Side-chain swaps in a minibinder against a Rosistilla protein

A methionine on one of the target's strands lies against four side chains of a single binder helix. The target is a carboxypeptidase regulatory-like domain-containing protein from Rosistilla, and its partner is a 92-residue minibinder. All structures and changes in binding here are computed, not measured.

Target: MSKTLNSKLAAGTVVLMMLLSGCGGGTDPEGFVQLPGEVTWNGEPIQDGMIIFRGSDSSERNVAAPITDGKFIVKIQPGKKTVEVTAMREVPGKFGVGPSGEQVPLTEAYIPAKYNTASELTTEIVVPGTETLQFALQEN

Starting binder: SDEEADKLFKLVDNDYYLLMGLMQFFKLKKEDPKKYEEAMDIIDEFVDENPKGGNYSEEDLEKFKEFLKKKKLPPMLARYMVSFFKFIFLPR

In silico complex, binder last:
Amino acid sequence: MSKTLNSKLAAGTVVLMMLLSGCGGGTDPEGFVQLPGEVTWNGEPIQDGMIIFRGSDSSERNVAAPITDGKFIVKIQPGKKTVEVTAMREVPGKFGVGPSGEQVPLTEAYIPAKYNTASELTTEIVVPGTETLQFALQEN
Amino acid sequence: SDEEADKLFKLVDNDYYLLMGLMQFFKLKKEDPKKYEEAMDIIDEFVDENPKGGNYSEEDLEKFKEFLKKKKLPPMLARYMVSFFKFIFLPR
Repeated sequence: MSKTLNSKLAAGTVVLMMLLSGCGGGTDPEGFVQLPGEVTWNGEPIQDGMIIFRGSDSSERNVAAPITDGKFIVKIQPGKKTVEVTAMREVPGKFGVGPSGEQVPLTEAYIPAKYNTASELTTEIVVPGTETLQFALQEN
Repeated sequence: SDEEADKLFKLVDNDYYLLMGLMQFFKLKKEDPKKYEEAMDIIDEFVDENPKGGNYSEEDLEKFKEFLKKKKLPPMLARYMVSFFKFIFLPR
């Protein structure tokens, strides 16, 4: 079955099979599960951000998802992951140029480096077992 | 055009514009989910044919840019997709 390959497996259901069969295999589908999650900053849901899960070796694919109103959904392989979170907020009174040339509020990233570029945040995803992910980030 | 895309691709060398491009790509999921899924399918096509987990190099990034040019995408969308690839798949 074709499964393509082209990530329909990654975006949709954990169904599968080799869909593809020695001919055109894509990303290996039996390693991925879809997990919902929540992220807070100082106890409040992050309204607009992103979360990245980096695998521990090259056999594990890095994956990412947007965070909206504190929630995300990610398709991910089991194992230990380094987690990175970045979130954006508007800078009051400052404006930049949008995709069509229009004026839009300027935004800035506000999550400290210990949760992204110098991440100390990790998680372990166990299948079966892990049903949801929770990350409570604190300024201190 | 390819020339327009190349100019926009240079923006990903700047950390602020790299982050902004990635955030715009994720906003696309909310604003035009069909186009987002099509873009992700294209990214997944490249990754599935060149699997390296999170250990892609700058050379791989250049190959990805050339791959996108062949897809005849709007240049700004291609910039957002390059931002996604660099941020997620190249080492920090």

Each mutant is made from the parent, the best design so far, and compared with it. Residues belong to the binder unless marked as the target's.

Problem: Is Y80F bad news for predicted binding?

Solution: Yes, very bad news. Y80, in helix 5, only grazes target P99, and phenylalanine makes no lasting contact. The missing hydroxyl presumably matters, but the contacts do not explain so large a loss.

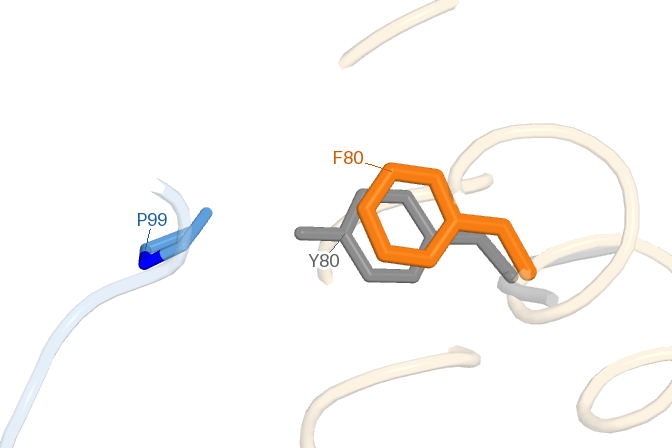
Y80F near target P99, with the old side chain gray, the new one orange and the target blue. The close-ups each come from a single predicted structure, whose polar contacts are dashed; the text follows the consensus of the predictions, so the two can differ.

Problem: Is predicted binding worse or better with D48E/G53R?

Solution: Far worse. D48, in helix 3, forms a salt bridge with target R61, while loop residue G53 skims the target. Neither replacement holds a contact, the binder shifts, and D44 also loses its bridge to target R61. Keeping the charge may not be enough, though either swap could be responsible.

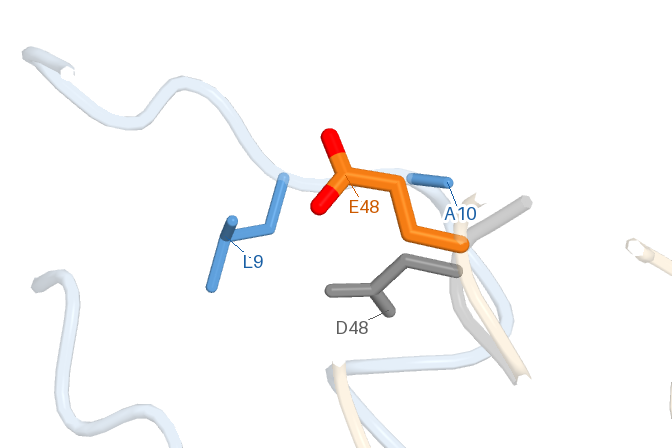
D48E, with the old binder laid onto the new pose, and target L9 and A10.

Problem: If L22F/Q24D were made, would predicted binding suffer?

Solution: Yes, severely. In helix 2, F22 keeps leucine's contact with target M50 and adds target I52, but the binder moves and F26 leaves target A65. Position 24 has no stable contact either way. The ring may crowd the interface, or aspartate may destabilize the helix.

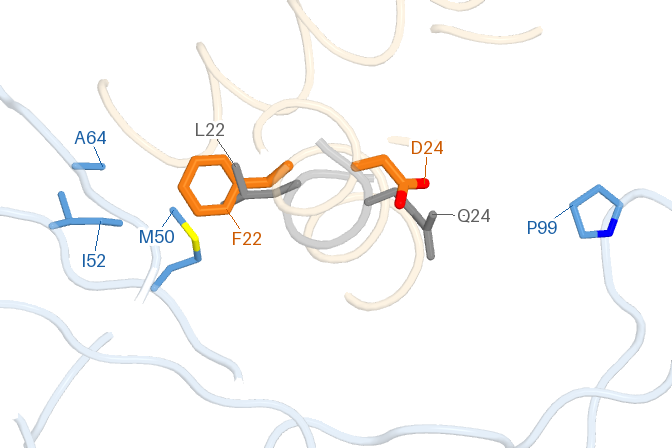
L22F/Q24D with target M50, I52, A64 and P99.

Problem: Does D44S/I88F spell trouble for modelled binding?

Solution: Yes, serious trouble. In the parent, D44 pairs with target R61, and I88, in helix 5, rests against target I52, N62 and A64. The mutant cannot be placed reliably, so its contacts offer no explanation.

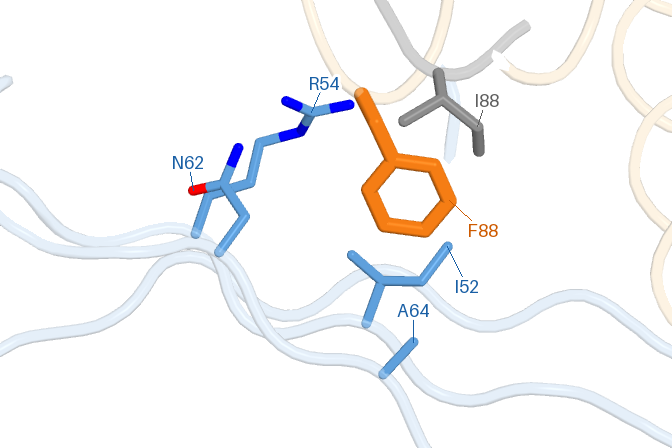
I88F with target I52, R54, N62 and A64.

Problem: Does F87M make predicted binding worse or better?

Solution: Better, and this mutant becomes the parent. Position 87, in helix 5, keeps its backbone hydrogen bond to target R54 but stops touching target I52. A flexible side chain may fit more easily here than a rigid ring.

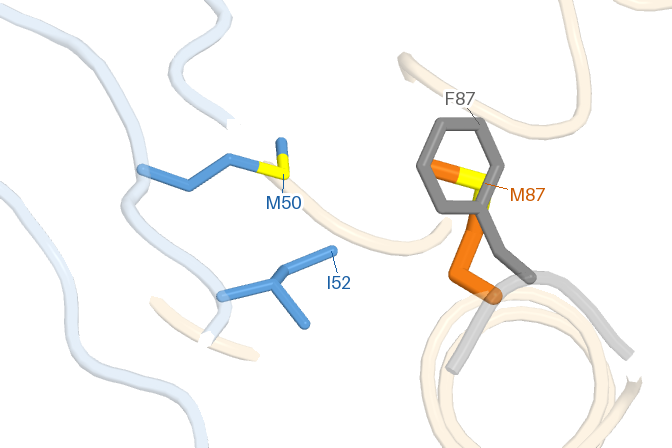
F87M with target M50 and I52.

Problem: Would modelled binding suffer with I88M/F89V?

Solution: Yes, greatly. Methionine adds a contact with target V63, but its backbone loses the hydrogen bond to target R54. V89 gives up phenylalanine's contact with target R61, and the binder shifts, taking L22 off target M50. Neither swap can be blamed alone.

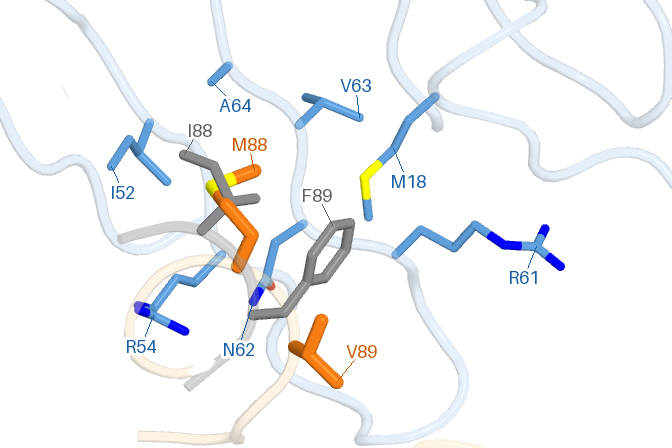
I88M/F89V with target residues including I52, R54, R61 and V63.

Problem: Is F26W/M87W bad news for computed binding?

Solution: Yes, by a wide margin. W26, in helix 2, touches the same residues as phenylalanine, and W87 reaches target I52. However, the binder moves, D44 loses target R61, and I88 stops packing against target N62. Two tryptophans may be too much bulk.

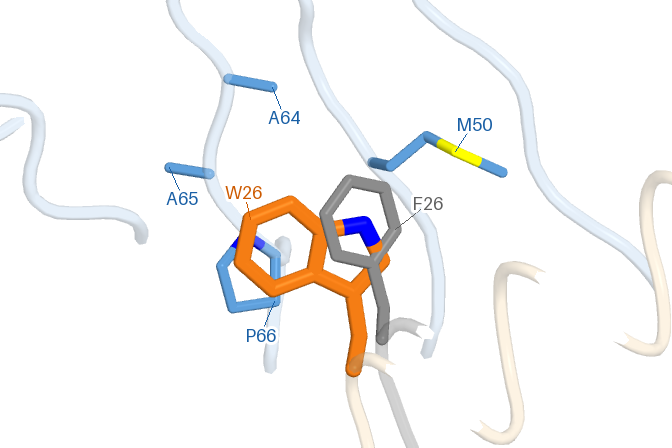
F26W with target M50, A64, A65 and P66.

Problem: Is modelled binding worse or better with F26M/L90Q?

Solution: Neither, so the parent stays. M26 keeps target A65 and P66 but releases target M50 and A64, while loop position 90 loses its backbone hydrogen bond to target R54. These contacts may be dispensable, or the swaps may offset each other.

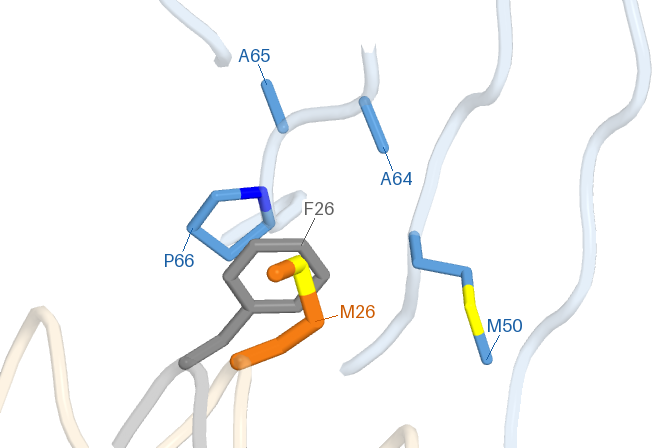
F26M with target M50, A64, A65 and P66.

Problem: If F26A were made, would predicted binding suffer?

Solution: No, it would improve, and the swap is carried forward. Of the ring's contacts, alanine keeps only target P66, but M23 gains target T86 and A87, and K27 meets target D48. Removing bulk seems to let helix 2 settle against the strands.

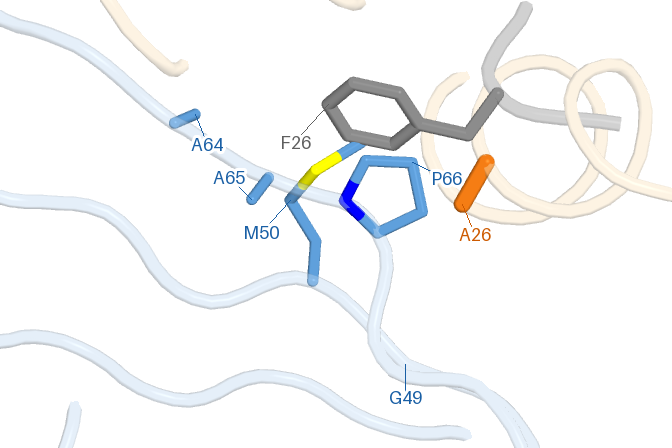
F26A with target G49, M50, A64, A65 and P66.

Problem: Is M23W/F89S bad news for predicted binding?

Solution: Neither good nor bad, and it is set aside. W23 trades target G49, T86 and A87 for target D48 and T107, and hydrogen-bonds to the backbone of target D48 and M88. S89 loses phenylalanine's contact with target N62. Gains and losses may cancel.

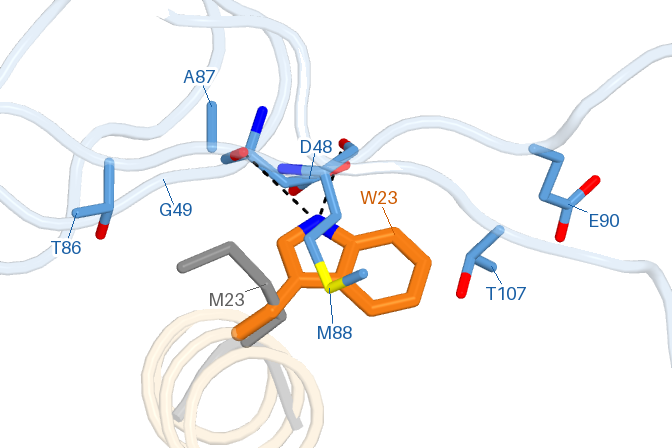
M23W with target residues including D48, T86, M88 and T107.

Problem: Is computed binding worse or better with K29Y?

Solution: About the same, so lysine stays. Both side chains reach from helix 2 to target P66, suggesting that a ring and lysine's hydrocarbon stem serve equally well.

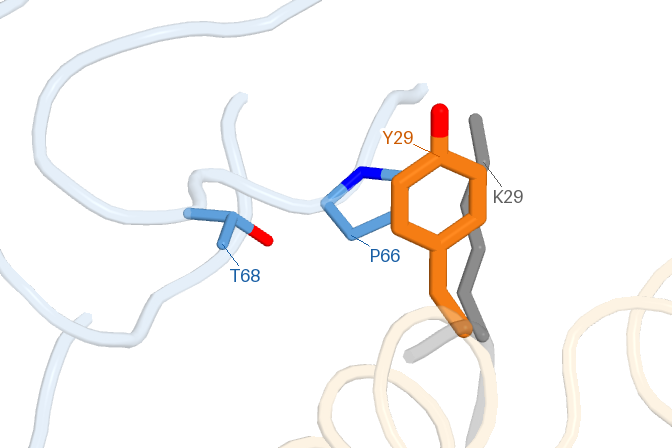
K29Y with target P66 and T68.

Problem: Would predicted binding suffer with I88F alone?

Solution: Yes, heavily. Position 88 loses target I52 and its backbone hydrogen bond to target R54. The binder shifts, with the ring meeting target V15 and L16, and Y16 parts from target M88 and T107. Phenylalanine is probably too large for isoleucine's niche.

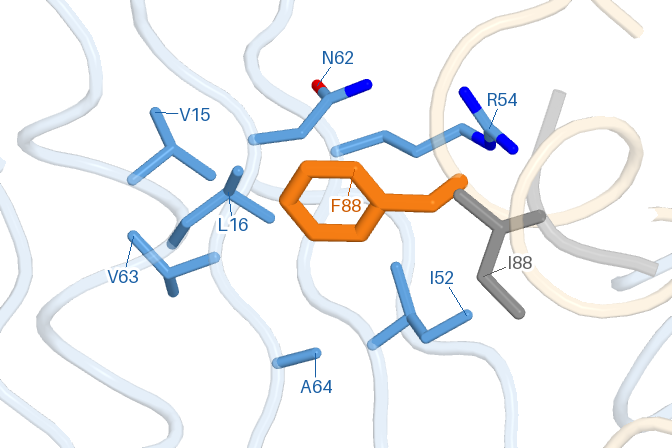
I88F with target residues including V15, L16, I52 and R54.

Problem: Does K29V spell trouble for modelled binding?

Solution: No, it changes little, and the parent stays. Valine touches target P66 as lysine does, and K30 gains target T68. Neither length nor charge appears essential at position 29.

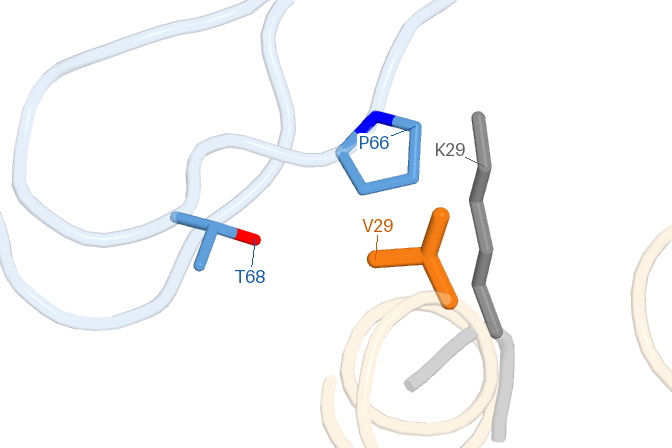
K29V with target P66 and T68.

Problem: Is predicted binding worse or better with R79Y/F89H?

Solution: Better, and both swaps enter the parent. In helix 5, R79 only brushes target P99, whereas tyrosine lies against it, joined by L8 and L11 of helix 1. Y17 gains a hydrogen bond to the backbone of target V97, while position 89 loosens its contact with target N62. Aromatic rings pair well with proline, which may explain the gain, but neither swap is tested alone.

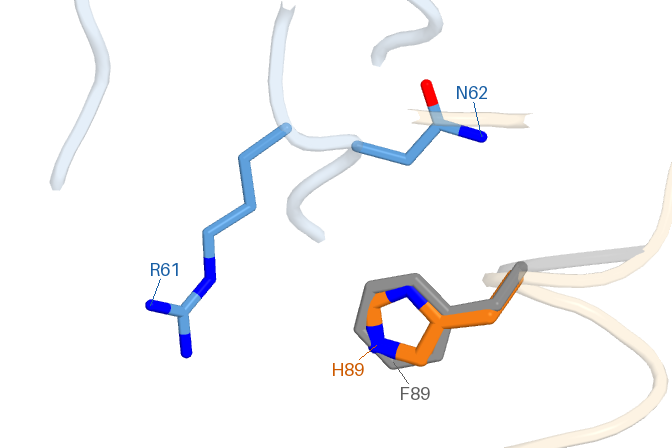
F89H with target R61 and N62.

Problem: If Y16F were made, would modelled binding suffer?

Solution: No, it would hold steady, and tyrosine is kept. Y16, in helix 2, touches target M88 and hydrogen-bonds to target T107, which phenylalanine merely grazes. Those bonds may be worth little more than bonds to water.

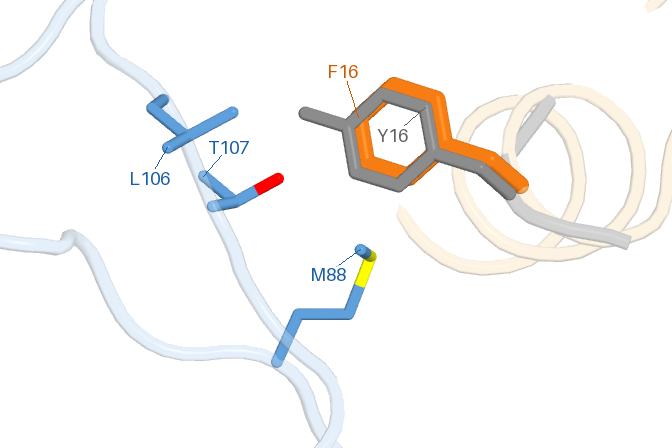
Y16F with target M88, L106 and T107.

Problem: Is L11F/N55H bad news for computed binding?

Solution: Neither good nor bad, so the parent stands. F11 meets target P99 as leucine does. Loop residue H55 contacts target S58 more fully than asparagine, but M76 leaves target P99 and G54 loses its backbone hydrogen bond with target E60, perhaps an even trade.

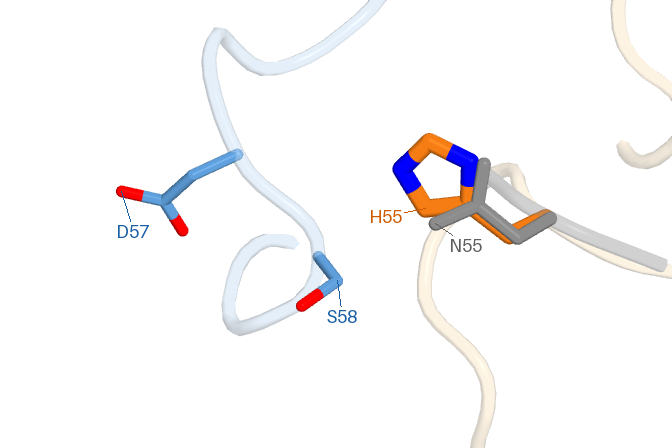
N55H with target D57 and S58.

Problem: Does I88V make predicted binding worse or better?

Solution: Neither, and isoleucine stays. Valine preserves the packing and the backbone hydrogen bonds to target R54 and N62, and adds target V63. A compact, beta-branched shape seems to be what fits.

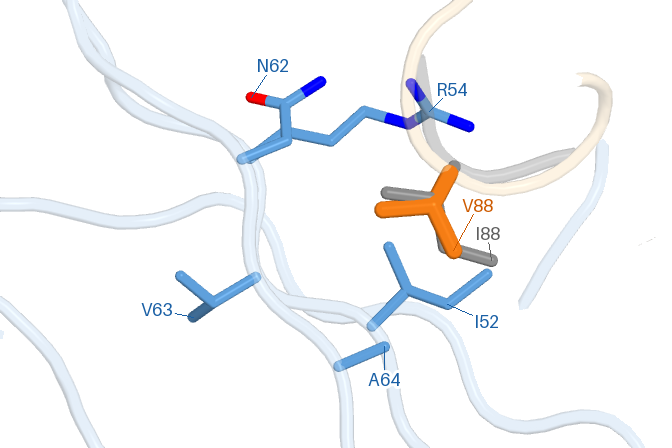
I88V with target I52, R54, N62, V63 and A64.

Problem: Would modelled binding suffer with N55E/H89F?

Solution: No, it would stay about level, leaving the parent in place. Glancing contacts become fuller ones, E55 with target S58 and F89 with target N62. A backbone hydrogen bond between G53 and target S58 replaces that between G54 and target E60. The result hints that position 89 matters little.

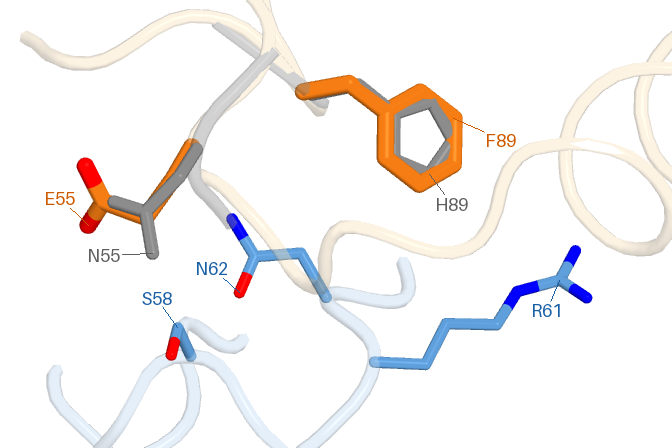
N55E/H89F with target S58, R61 and N62.

The best design overall carries F26A/R79Y/F87M/F89H. It is predicted to bind far better than the start, with a confidently modelled interface.

Final binder: SDEEADKLFKLVDNDYYLLMGLMQFAKLKKEDPKKYEEAMDIIDEFVDENPKGGNYSEEDLEKFKEFLKKKKLPPMLAYYMVSFFKMIHLPR

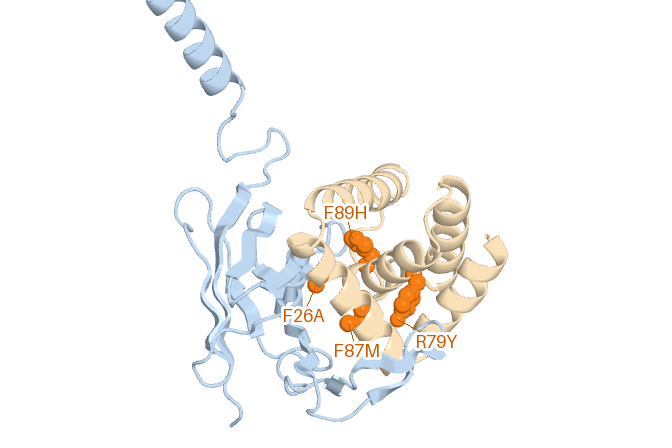
The final complex, with the target pale blue, the binder pale orange and side chains that differ from the start as orange spheres.

Against this target, the predictions favor isoleucine or valine at position 88, seated against target I52 and A64, with backbone hydrogen bonds to target R54 and N62. Hydrophobic L19, L22 and M23 cover the patch around target M50 and M88, aspartates 44 and 48 pair with target R61, and Y79 joins nonpolar side chains around target P99. Alanine is preferred at 26, methionine at 87 and tyrosine at 80, while positions 29, 55 and 89 appear tolerant.

The predictions argue against phenylalanine at 80 or 88 and, less certainly because the swaps come in pairs, against extra bulk at 22, 26 and 87 or changes that break the salt bridges to target R61.